Our starting design is a 64-residue minibinder, modelled with one strand paired against a strand of its target and a helix lying across the neighbouring surface. The target is the leucine-responsive regulatory protein from Pseudomonadota. Every structure and binding outcome here comes from computation, and none has been measured.

The target sequence is: MKELDKIDFRILKILQQNARIPMTELAEKVGLSTTPVTERVRRLEREHYISGYHAHLNPHLLGKPLLVFVELKLQSKSGNIFEDFKKEVLKIPQIMECHLVSGEYDYLIKVRLPDMSAYRDMLGNILLQLPAASESRSYVVMEEVKENPVLDLD

The starting binder is: RRRRASRPVVDFSGPPRLYLEVRSGDREEFLEAMDEFEEVLEEFRRAHEEGDFERFRRWWERFQ

Predicted complex (target, then binder):
């Protein structure tokens, strides 16, 4: 099993900023010819250091300006309640993130939605159709100060 | 009259903080809470934009 070296980390840093960079330009930036850089990128993909490639969309221009974080508390801690909840969350496309967290509430959920009507429907479905969900607190995002998917590799 | 289990919550112990609290139960209470929350949130956004939370406090006192 081969560990990452300094060139691998530099490739990852560059790709996080511009995944559409041509291999010739990437090679130039890391001081190698194109063939060894291409082989390194393929290895990083094969070994799952690069988990995928995605376009970052502008939700405001695409009619989904409402960003809400929801804390949910489950009524019961026994049985399959967490697995049943997990199955139902995976079916809700508006939920972008769902994390089991430490604290007073059990889950922290991130959703993007077009408006308050959509939020009402989504929250109503969660609270009415998920047997364990007993209460929630919702925090509407007033300003998106920073949302950066780039890992700090320094 | 009992305080509704689902409602907007405004905390004035420091800078005003707003969130929506919802508990499982009455669908009509949930819908009322959502309608209220939308109205309170609009005034809360205005307070942030204008930097005037004292006006928001006075509005909230009349709103209740």
């Amino acid at each position: 099993m081969k560990e990452l070296d300094k060139i691998d980390f530099r490739i990852l840093k560059i790709l996080q900023q511009n995944a559409r960079i041509p291999m010739t330009e990437l090679a130039e930036k890391v001081g190698l010819s194109t063939t060894p850089v291409t082989e390194r990128v393929r290895r990083l993909e094969r070994e799952h250091y690069i988990s995928g490639y995605h376009a970052h969309l502008n939700p405001h221009l695409l009619g989904k300006p409402l960003l809400v974080f929801v804390e949910l508390k489950l009524q019961s801690k026994s049985g399959n309640i967490f697995e049943d909840f997990k199955k139902e969350v995976l079916k809700i496309p508006q939920i972008m993130e769902c994390h089991l967290v430490s604290g007073e509430y059990d889950y922290l959920i991130k959703v993007r939605l077009p408006d308050m009507s959509a939020y009402r429907d989504m929250l109503g479905n969660i609270l009415l159709q998920l047997p364990a969900a007993s209460e929630s607190r919702s925090y509407v995002v007033m300003e998106e100060v920073k949302e950066n998917p780039v890992l700090d590799l320094d | 009259r009992r305080r509704r289990a689902s409602r907007p919550v405004v905390d004035f112990s420091g800078p005003p903080r707003l969130y929506l609290e919802v508990r499982s139960g009455d669908r009509e209470e949930f819908l009322e809470a959502m309608d209220e929350f939308e109205e309170v949130l609009e005034e809360f956004r205005r307070a942030h934009e204008e930097g005037d939370f004292e006006r928001f406090r006075r509005w909230w006192e009349r709103f209740q």

The binder's second strand makes backbone hydrogen bonds from L20 and V22 to the target's S138 and S136. The binder's first helix covers the target's helical residues M116, Y119, R120 and L123, and extends to V140 and M142. Each candidate is made from the best design so far, the incumbent, and compared with it. Mutations always name binder residues.

We begin with L41K, in the helix, where the leucine rests against the target's M116 and V140. Introducing L41K lowers the predicted affinity sharply. The model no longer places the binder with any confidence, so we have no new contacts to read. The likely cause is that a charged side chain is costly to bury against two nonpolar ones. We keep the starting design.

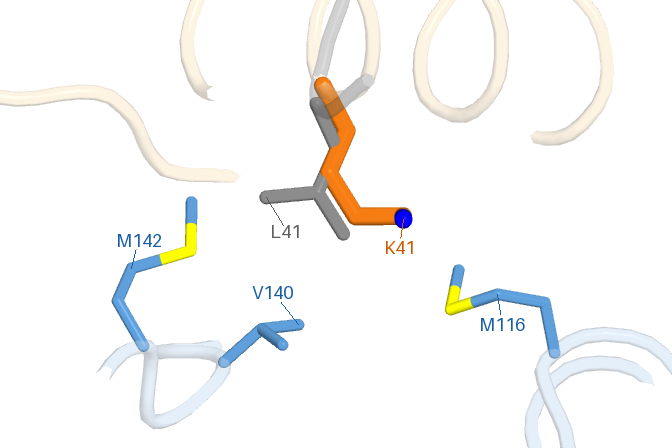
L41K beside target M116, V140 and M142, with the old side chain in gray, the new one in orange and the target's residues in blue. In every panel, a dashed line is a polar contact in that particular model; only those that persist from model to model count as bonds in the text.

Next comes Y19W/F30Y/F44K. On the strand, Y19 lies against the target's R137 and Y139; in the helix, F30 meets R120, L123 and G124, and F44 meets M142. Compared with the incumbent, this candidate shows a loss of predicted affinity and is dropped. W19 and K44 keep the same partners, while Y30 hydrogen-bonds to the backbone of the target's R120 and G124. Polar groups on formerly nonpolar contacts may be costly, but we cannot separate the three mutations.

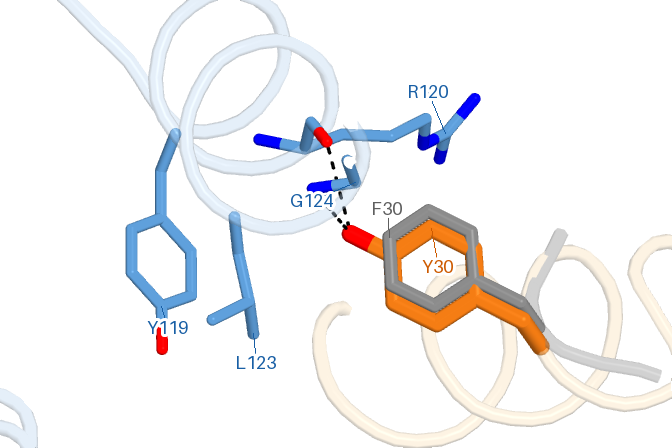
F30Y with target Y119, R120, L123 and G124.

Now take E21Q, on the strand, where the glutamate sits close to the target's E135, also negatively charged. E21Q leaves us with a binder predicted to be stronger, and it becomes the incumbent. The glutamine hydrogen-bonds to the target's Y105, E135 and R137 and to the backbone of S136. An amide presumably removes the repulsion while still suiting these polar neighbours.

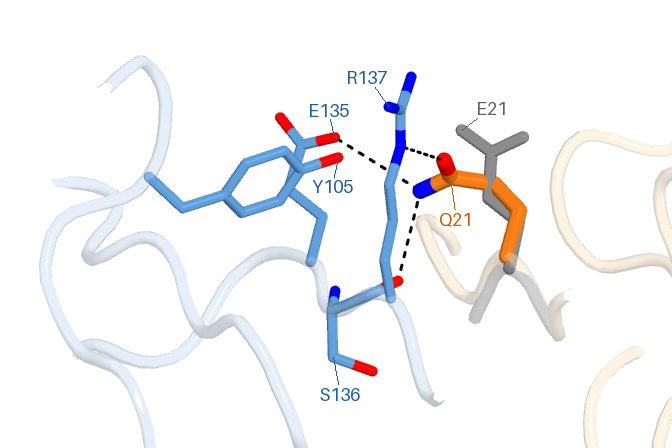
E21Q with target Y105, E135, S136 and R137.

At the same position, Q21R replaces the glutamine that makes those hydrogen bonds. The computed verdict is essentially unchanged binding, so Q21 stays. The arginine only grazes the target's E135 and S136. Since it does as well with so little contact, the earlier gain probably owes more to removing the negative charge than to any particular hydrogen bond.

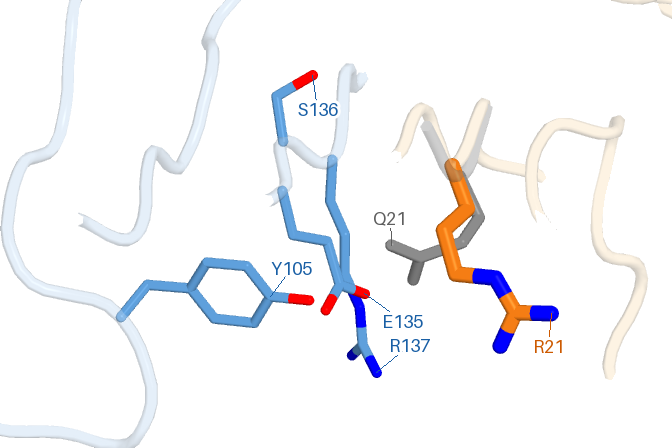
Q21R with target Y105, E135, S136 and R137.

Back in the helix, L31D changes a leucine that, in the incumbent, just brushes the target's R120. For this variant the prediction is a gain in affinity, and we carry it forward. D31 forms a salt bridge with R120 and a backbone hydrogen bond to it, while the binder's R27 comes against the target's L128. A leucine doing little has apparently given way to a charge that complements its neighbour.

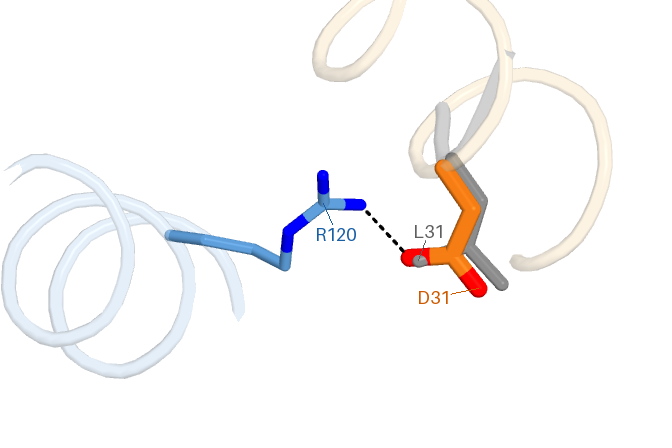
L31D with target R120.

Further along the helix is R45Q, where the arginine lies against the target's M142. Introducing R45Q keeps the predicted affinity about where it was, and the incumbent stands. The glutamine also reaches M142, although the binder's Q21 loses its bond to the target's Y105. The contact with methionine seems not to need a positive charge.

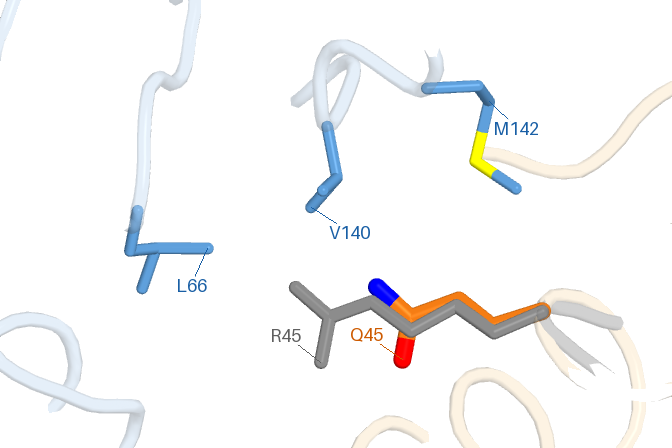
R45Q with target L66, V140 and M142.

We turn to V22L. This strand valine touches the target's L127 and pairs through its backbone with S136. Against the incumbent, the candidate shows no real change in modelled affinity, so valine stays. Leucine preserves both interactions and also reaches the target's L123. There appears to be room for either nonpolar side chain, with no reward for the extra reach.

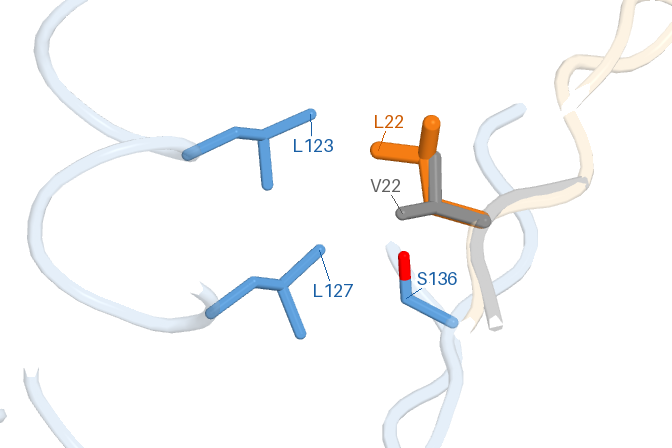
V22L with target L123, L127 and S136.

Consider L20F/E38L/H48F. L20 touches the target's Y119 and pairs with S138, E38 touches M116 and forms a salt bridge with R120, and H48 touches M142. These mutations leave a binder predicted to be weaker, and we set them aside. F20 keeps the backbone pairing but trades Y119 for L123, L38 keeps only M116, and F48 stays on M142. Adding nonpolar surface evidently isn't enough, though no single mutation can be blamed.

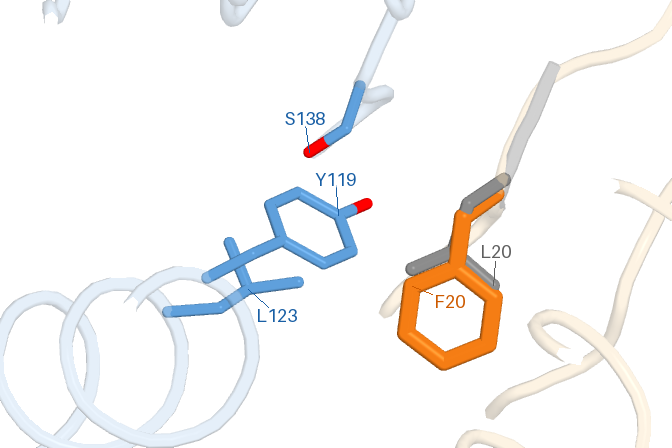
L20F with target Y119, L123 and S138.

With F37L we change a helix ring that contacts the target's M116, Y119 and V140. The predicted verdict is reduced binding, so F37 remains. Leucine still meets M116 and Y119 but falls short of V140, and the binder's E38 loses its salt bridge to the target's R120. The larger ring probably spans this patch, between the target's helix and strand, in a way leucine cannot.

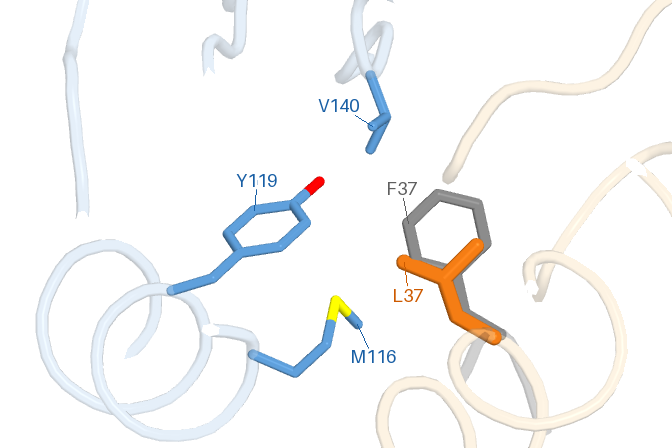
F37L with target M116, Y119 and V140.

Q21R now comes up on the incumbent that carries D31, where the glutamine bonds to the target's Y105, R137 and S136 backbone. The prediction is near parity, and we retain Q21. Once again arginine makes only glancing contact with the target's E135 and S136, supporting the idea that the glutamine's hydrogen bonds are replaceable.

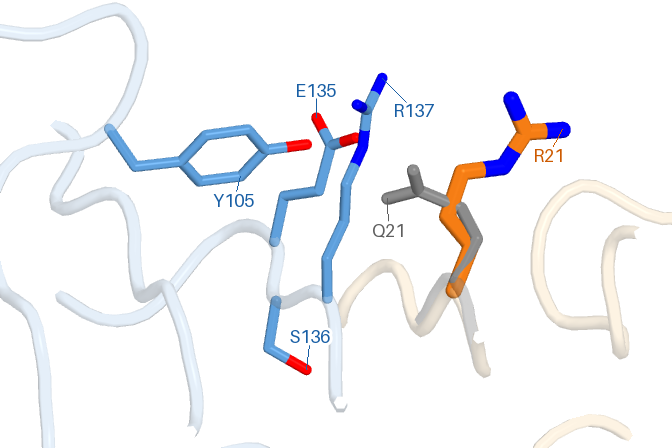
Q21R with target Y105, E135, S136 and R137.

The candidate F30Q/D35N/R45Y lies wholly in the helix. Here F30 covers the target's R120, L123, G124 and L128, D35 forms a salt bridge with R120, and R45 touches M142. Introducing these mutations lowers the computed affinity, and none is kept. Q30 merely skims G124 and L128, N35 offers R120 a hydrogen bond in place of the salt bridge, and Y45 stays on M142. Losing either the ring or the charge could explain the result.

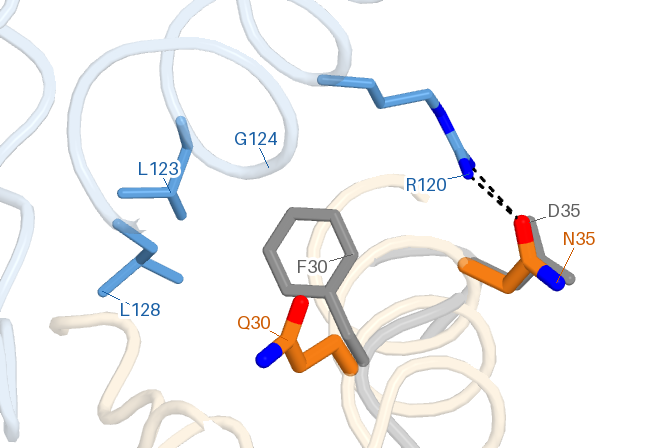
F30Q and D35N with target R120, L123, G124 and L128.

Next is R23N/E38D/L41M. On the strand, R23 forms a salt bridge with the target's E135; in the helix, E38 meets M116 and R120, and L41 meets M116 and V140. Relative to the incumbent, we see a predicted loss of affinity and discard the set. The shorter N23 and D38 lose their salt bridges and hardly reach the target, while M41 shifts from M116 to M142, keeping V140. Lost reach is plausible as a cause, but the mutations are confounded.

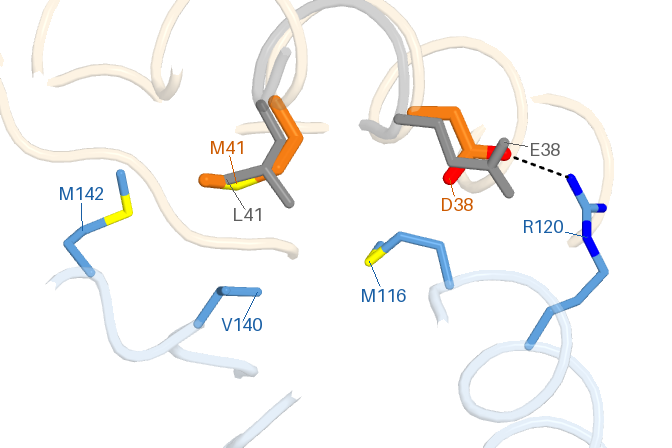
L41M and E38D with target M116, R120, V140 and M142.

In Y19V/Q21E/M34L, we replace the tyrosine against the target's R137 and Y139, the glutamine bonded to Y105, R137 and S136, and the helix methionine against Y119 and R120. This leaves a weaker binder in the model, so the incumbent holds. V19 and L34 keep their partners, and E21 gains a salt bridge to R137. It also restores the negative charge near the target's E135, which may contribute, although this candidate doesn't isolate it.

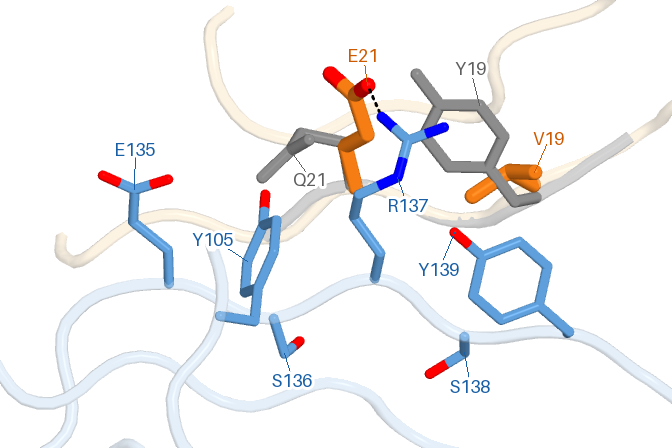
Q21E and Y19V with target Y105, E135, S136, R137, S138 and Y139.

Now F30Q/L41Q/F44Y changes the helix residues that cover the target's L123 and its neighbours, M116 and V140, and M142, respectively. The computed verdict is reduced binding, and we pass over it. Q30 again makes scant contact, Q41 keeps only V140, and Y44 remains on M142. The result fits a preference for nonpolar side chains along this face, without telling us which position matters most.

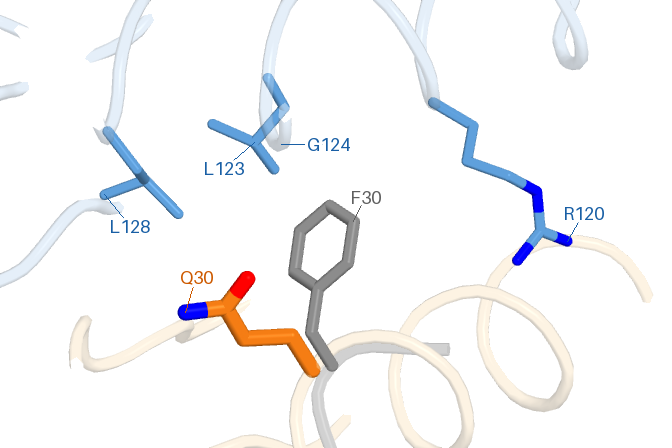
F30Q with target R120, L123, G124 and L128.

E38Q, on its own, alters the glutamate that touches the target's M116 and pairs with R120. Predicted affinity comes out about level, and E38 stays. Glutamine keeps the M116 contact and gives up the salt bridge. That bridge seems dispensable, perhaps because the binder's D31 and D35 already pair with the same arginine.

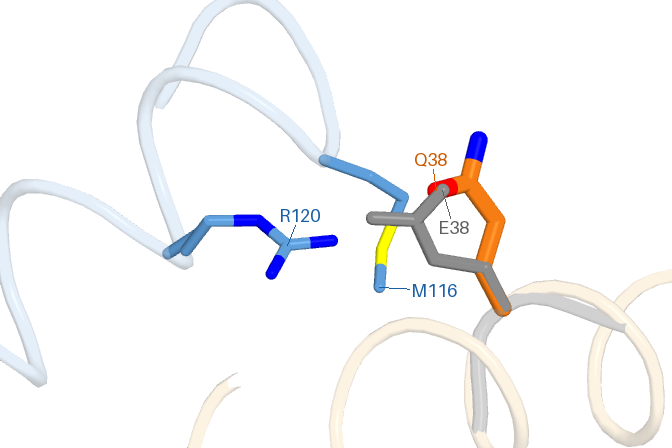
E38Q with target M116 and R120.

Then we have R23K/S24T/M34F. R23 forms a salt bridge with the target's E135, the loop residue S24 now only brushes S134, and M34 lies against Y119 and R120. Introducing the three raises the predicted affinity, giving us a new incumbent. K23 touches E135 without a salt bridge, T24 settles against S134 with a backbone hydrogen bond, and F34 adds the target's M116 to its contacts. The binder's R27 also bonds to the target's N125. Firmer strand pairing and fuller nonpolar coverage could both help, so the credit stays with the set.

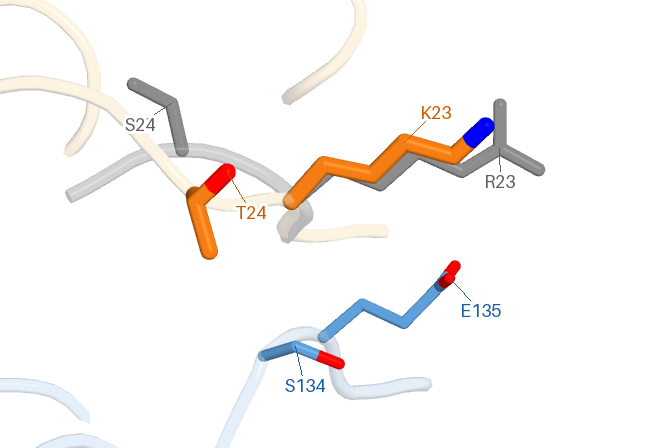
S24T and R23K with target S134 and E135.

On this background we revisit R45Q, with the arginine still against the target's M142. The candidate shows essentially no change in predicted affinity, so R45 is retained. Glutamine maintains the contact, again suggesting that the charge matters little here.

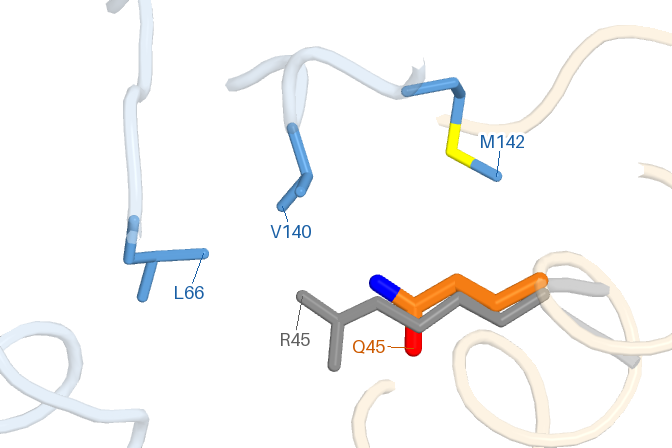
R45Q with target L66, V140 and M142.

Y19V, taken alone, replaces the strand tyrosine lying against the target's R137 and Y139. It leaves a binder expected to be weaker, and we keep Y19. Valine touches the same residues, but the binder's Q21 loses its bonds to the target's Y105, E135 and S136. The contacts don't fully explain the loss; the ring may simply cover its partners better than a small branched side chain.

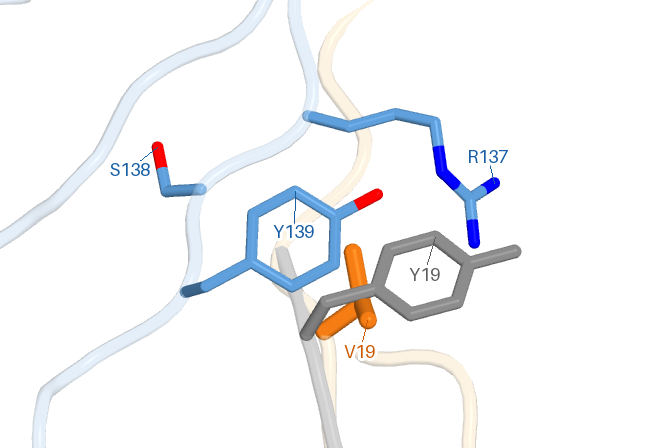
Y19V with target R137, S138 and Y139.

The best design overall carries E21Q/R23K/S24T/L31D/M34F. It has a confidently modelled interface and is predicted to bind far better than the start.

Its sequence is: RRRRASRPVVDFSGPPRLYLQVKTGDREEFDEAFDEFEEVLEEFRRAHEEGDFERFRRWWERFQ

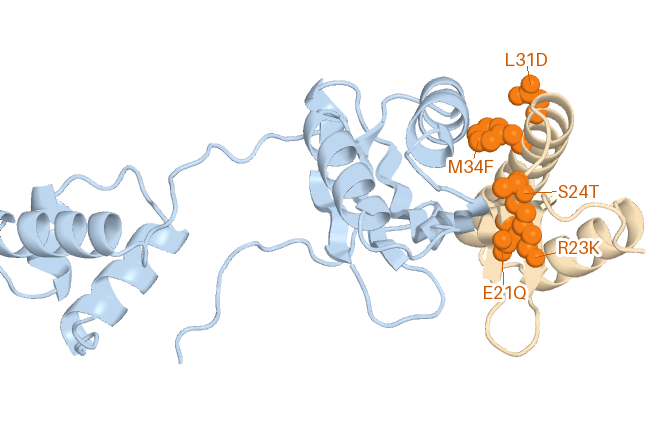
The whole final complex, with the target in pale blue, the binder in pale orange and the side chains that differ from the start as orange spheres.

So what does this target want? The predictions favor a binder strand whose backbone pairs with the target's S138, S136 and S134, from positions 20, 22 and 24. Along it, they favor tyrosine over valine at 19, accept valine or leucine at 22, and prefer glutamine or arginine to a negative charge at 21, beside the target's E135.

On the binder's helix, they favor a nonpolar face over the target's M116, Y119, L123 and V140. The clearest evidence is for F37 and L41, while F30 and F34, like K23 and T24, are supported only by grouped mutations. They also favor an acid at 31 to meet the target's R120, whereas the charges at 38 and 45 can each be given up. The things to avoid, by these predictions, are shrinking the rings at 19 or 37, putting a like charge next to the target's E135 and, above all, placing lysine in the nonpolar contact at 41.